# Reading a LytTR-domain interface, one side chain at a time

The target was an HTH LytTR-type domain-containing protein from Cytophagales, and the binder was a helical miniprotein of 65 residues.

Target sequence: MKTIISMNTFTKSIIPEKLIYNYGKKAVEFNNIKYIESFAGNYSMIRLNGKGYICSSFTLKHYTSKLEGRCNFFLARKGLLLNLEFIQEIVDEKGVKSVRLSTGEVFKLSRRLGSRLIDYLNEN

Starting binder: PSLEELIERLKTEPERRHVIFERFLKEFAREVARVKRQGGNKKAERELRRYFDEATEIHDDLLNQ

Predicted starting complex, target first:
Amino acid sequence: MKTIISMNTFTKSIIPEKLIYNYGKKAVEFNNIKYIESFAGNYSMIRLNGKGYICSSFTLKHYTSKLEGRCNFFLARKGLLLNLEFIQEIVDEKGVKSVRLSTGEVFKLSRRLGSRLIDYLNEN
Amino acid sequence: PSLEELIERLKTEPERRHVIFERFLKEFAREVARVKRQGGNKKAERELRRYFDEATEIHDDLLNQ
Repeated sequence: MKTIISMNTFTKSIIPEKLIYNYGKKAVEFNNIKYIESFAGNYSMIRLNGKGYICSSFTLKHYTSKLEGRCNFFLARKGLLLNLEFIQEIVDEKGVKSVRLSTGEVFKLSRRLGSRLIDYLNEN
Repeated sequence: PSLEELIERLKTEPERRHVIFERFLKEFAREVARVKRQGGNKKAERELRRYFDEATEIHDDLLNQ
């Protein structure tokens, strides 16, 4: 296992904005969202820091359009929109790159989107 | 259990809401997959979305109180 990104080399931006959901009726702070993933094709799961989650009847593409690049979110693979503030490290194991979150989750990265994420983190 | 049955239990068994909601998500995903395998049906898809919105409204009230 080789660490190729460590968070002590990445400067994060703290964005105190909120994600509005439930047709405008509810809100959650971006810094409480670890990642958003696709669910059942056209739905999304918003995974919160801690045990909570929010289920959304909007697609992941909807959230990617709103959040990627502007609010510290990045599409790390098909079906996974990651909050960069939660990344602890990116590692390479036998040619397979994975991201580890500070909260313990580990995701394999796609070749194309993973390379874009790594390039982005190295430049910022 | 049907999605309608699980939604009714979410309303009548609040102390077990988390367990029932986890089961609802499993059954919901299975029903979405079934409808898609059958070629997709807009009426069925709208009804599934109605069930999803109803169940998640009950569940999400705890996250924003």

All structures here were computed, and the binding effects drawn from them are predictions that no experiment has checked.

The starting binder laid its second and third helices across the target's strands and neighboring loops. From helix 2, F21, L25, F28, A29 and V32 covered a largely hydrophobic surface formed by target F39, A40, Y43, Y53 and C55. Helix 3 added F52 and T56 to that patch and reached target I54 with L63. Its polar residues made hydrogen bonds to target Y21, N22, Y23 and S57 and a salt bridge to target K26.

## Trial 1: L63Q

Near the end of helix 3, binder L63 rested against target I54. Replacing it with polar glutamine was predicted to be tolerated, with no gain, so the starting design stayed. Q63 found no lasting partner, and binder D53 lost its hydrogen bond to target Y23. Neither interaction seems to have contributed much.

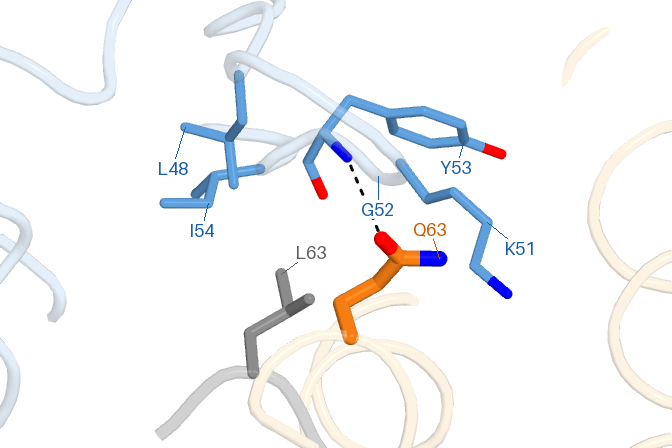
L63Q beside target Y53 and I54, with the old side chain in gray, the new one in orange and target residues in blue. In every panel, a dashed line is a polar contact in that particular model; some don't hold up in repeat predictions, and the text doesn't count them.

## Trial 2: V32M

Binder V32, on helix 2, touched A40 in a target loop. The change to methionine was predicted to impair binding severely and was dropped. The variant could not be placed on the target with confidence. Both residues are hydrophobic, so the likely problem was shape, with a long side chain entering a space suited to a compact one.

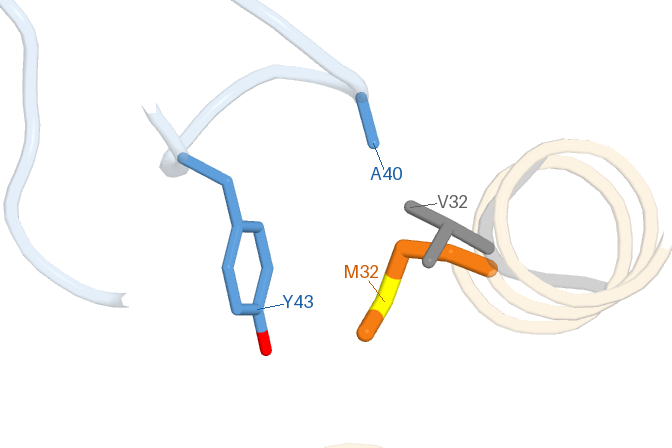
V32M with target A40 and Y43.

## Trial 3: L25V

Valine replaced binder L25, which reached from helix 2 to target F39, Y53 and C55. This was predicted to be damaging, and leucine stayed. V25 still met target F39 and picked up M45, but it lost Y53 and C55. Being a carbon shorter and branched close to the backbone, valine probably could not span the same patch.

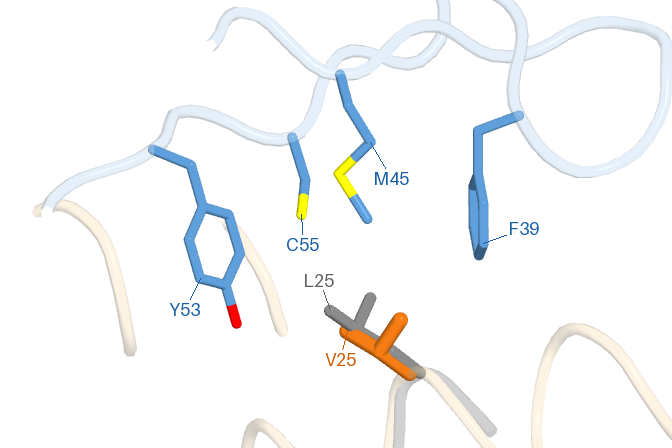
L25V among target F39, M45, Y53 and C55.

## Trial 4: N64E

At the tip of helix 3, binder N64 formed a hydrogen bond with target Y21. Glutamate in its place was predicted to leave binding about the same and was not adopted. E64 made a salt bridge with target K26 instead. Trading one polar interaction for another may yield little at a helix end, where water competes for both.

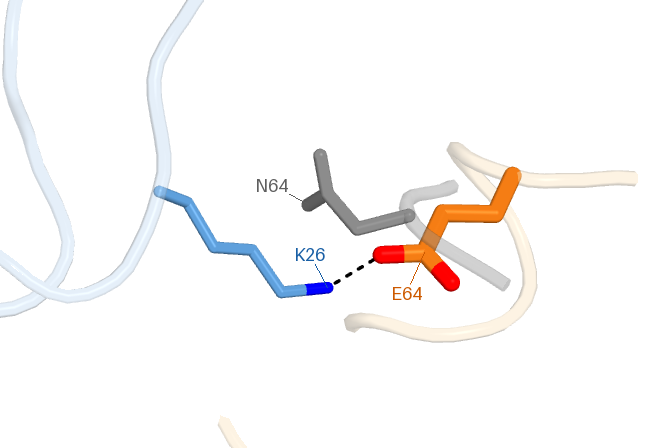
N64E and target K26, with the old binder overlaid on the new pose.

## Trial 5: F28L

The ring of binder F28, on helix 2, lay against target F39, A40 and Y43. Exchanging it for leucine was predicted to be highly damaging, so phenylalanine remained. No reliable arrangement of the complex emerged. Leucine preserves hydrophobicity but lacks the broad, flat face that probably fitted the target's aromatic residues here.

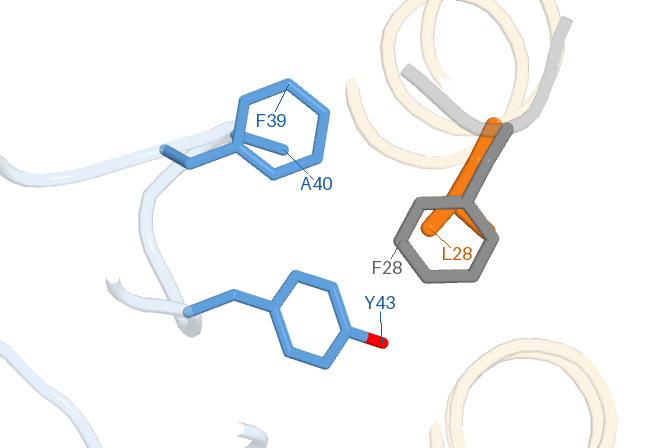
F28L with target F39, A40 and Y43.

## Trial 6: K36R

Binder K36, farther along helix 2, had no consistent contact with the target and was changed to arginine. Predicted binding was essentially unchanged, and lysine was retained. R36 only grazed target G41 and N42. Keeping the positive charge at the rim of the interface apparently disturbed little and added little.

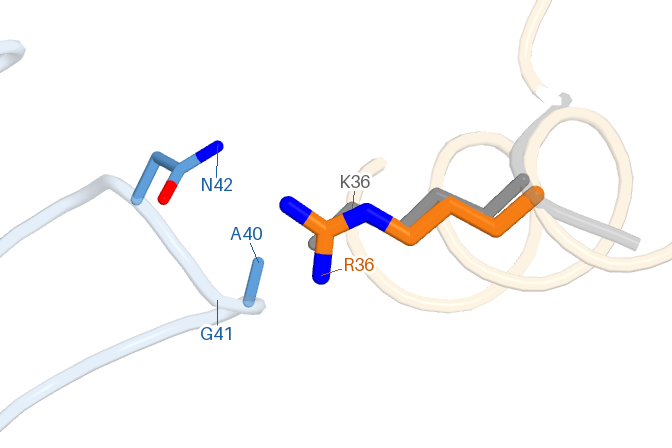
K36R near target A40, G41 and N42.

## Trial 7: N64F

This trial replaced binder N64, the hydrogen-bond partner of target Y21, with phenylalanine. The change was predicted to be tolerated but offered no advantage, so it was left behind. F64 settled against target Y21 and I54. The new packing may simply have offset the lost hydrogen bond, or the helix tip may have mattered little either way.

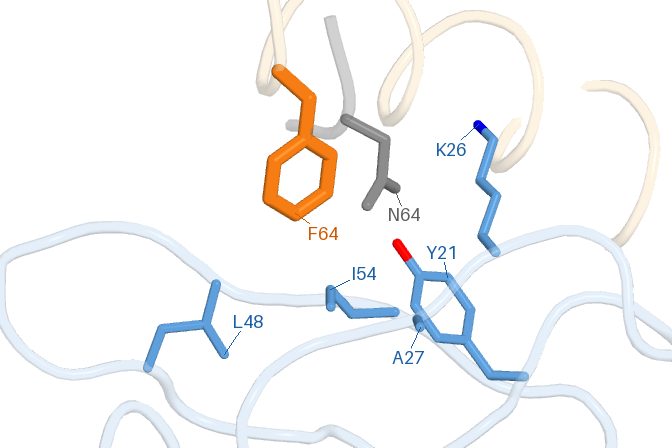
N64F with target Y21, K26 and I54 among its neighbors.

## Trial 8: N64V

Binder N64 was next changed to valine, whose side chain cannot form a hydrogen bond with target Y21. The predicted effect was neutral, and the starting design remained the best design so far. V64 held no stable contact with the target. Since asparagine, glutamate, phenylalanine and valine all fared alike, this position probably bore little of the load.

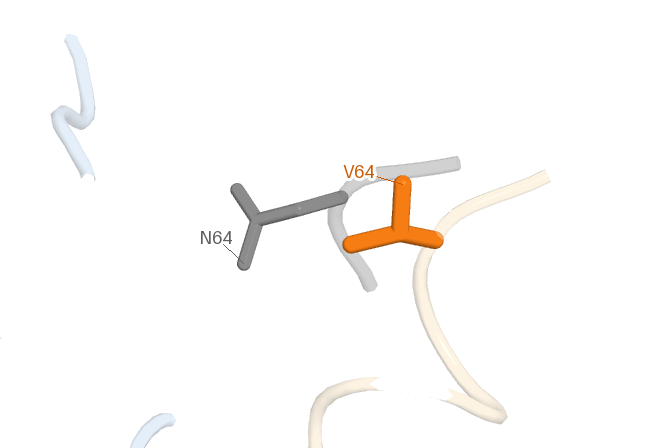
N64V with the old binder overlaid on the new pose and no target residue near enough to draw.

## Trial 9: L63I

Isoleucine, an isomer of leucine, replaced binder L63 beside target I54. Binding was predicted to hold about level, and the change was not kept. Like glutamine before it, I63 lost steady contact with the target. That supports the inference that the end of helix 3 was peripheral to the interface.

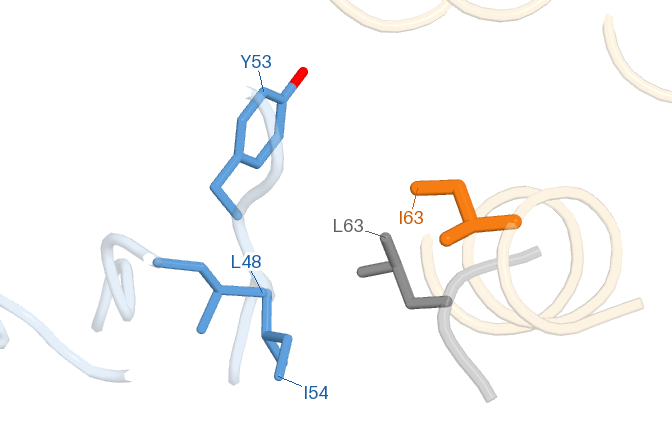
L63I near target L48, Y53 and I54.

## Trial 10: R49V

Binder R49, on helix 3, lay along target S57 and donated a hydrogen bond to its backbone. Valine here was predicted to impair binding, so arginine stayed. V49 leaned on target Y43 and no longer engaged S57. A short nonpolar side chain cannot supply arginine's hydrogen bond, and the new packing apparently did not make up for it.

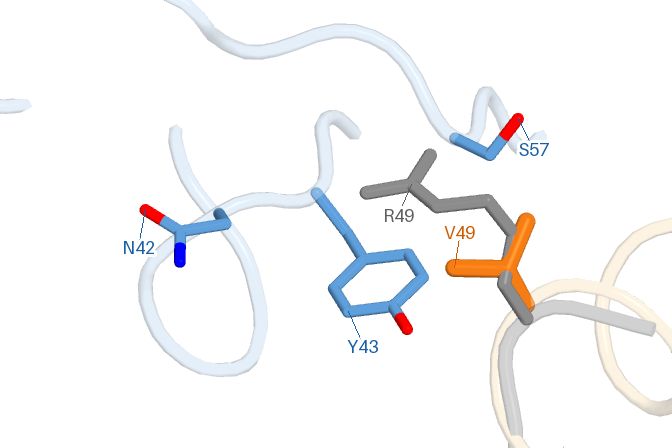
R49V with target N42, Y43 and S57.

## Trial 11: F52H

From the middle of helix 3, binder F52 contacted target F39, Y43, C55, S56 and S57. A change to histidine was predicted to impair binding greatly and was rejected. The modeled placement was too uncertain to give new contacts. Histidine is also aromatic, but it is smaller and more polar, and burying its nitrogens without partners would probably be costly.

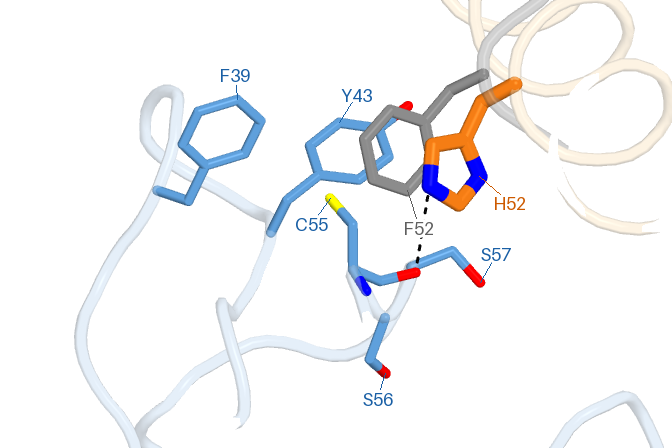
F52H among target F39, Y43, C55, S56 and S57.

## Trial 12: F21M

Binder F21, on helix 2, sat against target Y53 and C55 and was changed to methionine. This was predicted to improve binding, and the variant became the best design so far. M21 kept only the contact with target Y53, while binder D53 lost its hydrogen bond to target Y23. Those losses do not explain the gain, although flexible methionine may have fitted beside the tyrosine more easily than a rigid ring.

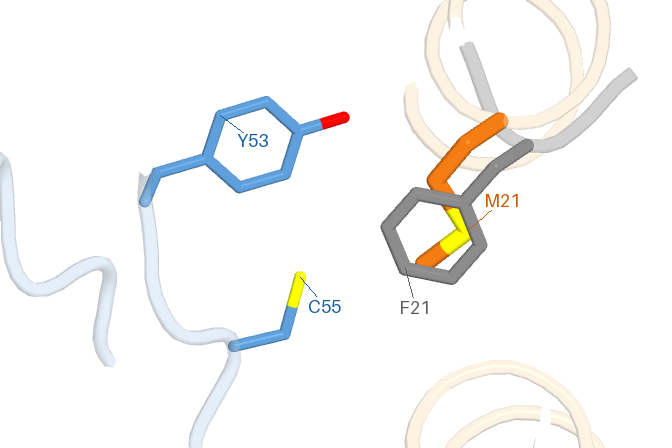
F21M with target Y53 and C55.

## Trial 13: V32M

With F21M carried forward, methionine again replaced binder V32 next to target A40. The change was predicted to be very damaging and was discarded. This time the contacts could be read, and M32 had left target A40 for Y43. The same outcome in both backgrounds suggests that the site suited a compact side chain close to the target loop.

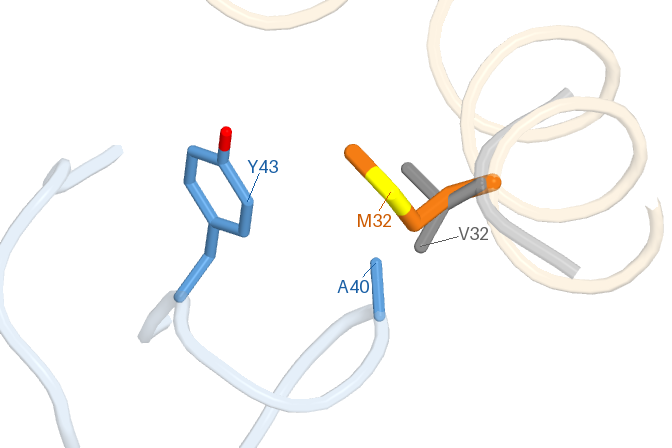
V32M in the F21M background, with target A40 and Y43.

## Trial 14: T56L

Binder T56 faced target C55 from helix 3, one turn beyond binder F52. Substituting the larger, nonpolar leucine was predicted to impair binding, so threonine was retained. L56 touched both C55 and S56 of the target, and binder D60 gained packing against target Y21. The added contacts do not account for the decline, but leucine's bulk may have kept the helix from seating well.

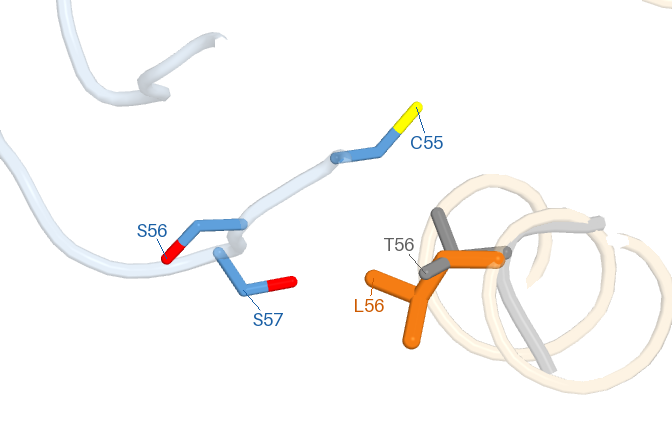
T56L beside target C55, S56 and S57.

## Trial 15: Y51L

Binder Y51, on helix 3, made no sustained contact with the target. Leucine was predicted to be tolerated there without benefit and was not carried forward. L51 also stayed clear of the target. Elsewhere, the hydrogen bond from binder E57 to target N22 and the packing of binder D60 against target K26 reappeared, both having been present at the start. Such edge contacts seem able to come and go with little consequence.

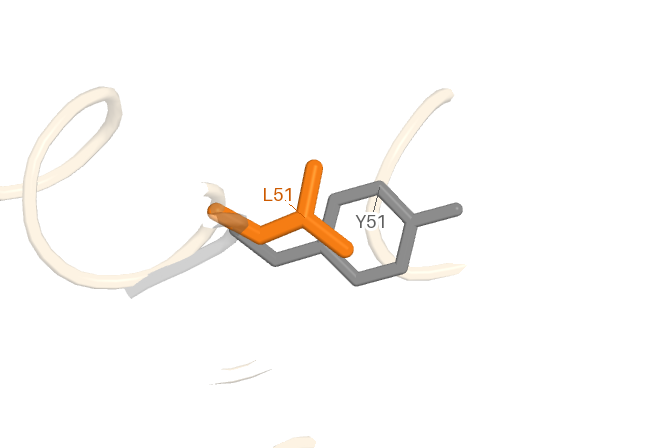
Y51L, with no target residue close enough to be shown.

## Trial 16: T56A

Alanine replaced binder T56 opposite target C55, removing a hydroxyl and a methyl group. This was predicted to be advantageous, making F21M/T56A the best design so far. A56 still touched target C55. Binder D60 now packed against target Y21 and formed a hydrogen bond with it, and binder E57 regained its bond to target N22.

Taken with the leucine result, this suggests that space was tight and that a small side chain let helix 3 settle more comfortably. Alanine's strong preference for helices may also have helped.

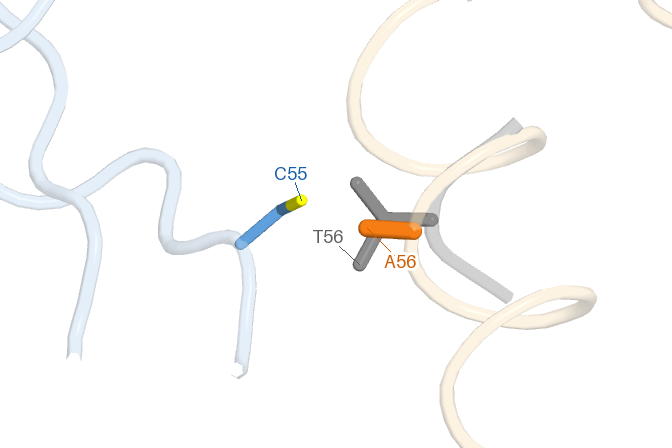
T56A opposite target C55.

## Trial 17: R49F

In the best design so far, binder R49 lay against target S57 and made hydrogen bonds to both its backbone and its side chain. Phenylalanine in its place was predicted to be severely damaging, and arginine was kept. The variant had no dependable modeled position on the target. Like valine, phenylalanine cannot make those hydrogen bonds, and its rigid bulk may also have crowded the site.

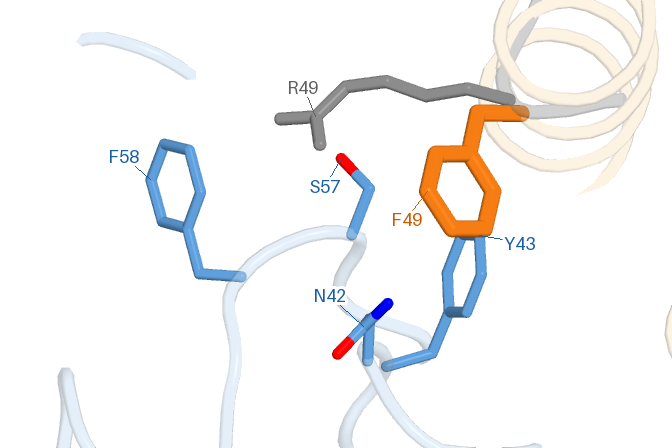
R49F with target N42, Y43, S57 and F58, the variant overlaid on the earlier design's pose.

## The best design overall

The best design was F21M/T56A, predicted to bind far better than the start and modeled with a confident interface.

Final binder: PSLEELIERLKTEPERRHVIMERFLKEFAREVARVKRQGGNKKAERELRRYFDEAAEIHDDLLNQ

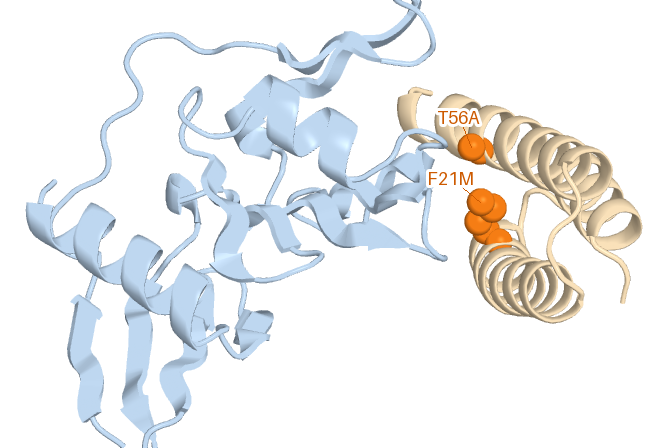
The final complex, with the target in pale blue, the binder in pale orange and the side chains changed by F21M/T56A as orange spheres.

## What this target wants from a binder

The predictions favor a hydrophobic center with phenylalanines at binder positions 28 and 52, facing target F39 and Y43. Around them, size appears to matter. The preferred binder residues were leucine at 25 to reach target Y53 and C55, compact valine at 32 beside target A40, flexible methionine at 21 against target Y53, and small alanine at 56 over target C55.

At the polar border, the models favor arginine at binder position 49, where it can form hydrogen bonds with target S57. Binder E22, D53, E57, H59, D60 and D61 also made polar contacts in the final model, the last two pairing with target K26, although none was changed to test its contribution. Binder positions 36, 51, 63 and 64 accepted every replacement tried, without a predicted gain.

The predictions argue against trading the binder's central rings for smaller or more polar groups, shortening residue 25, enlarging 32 or 56, or putting a nonpolar side chain at 49.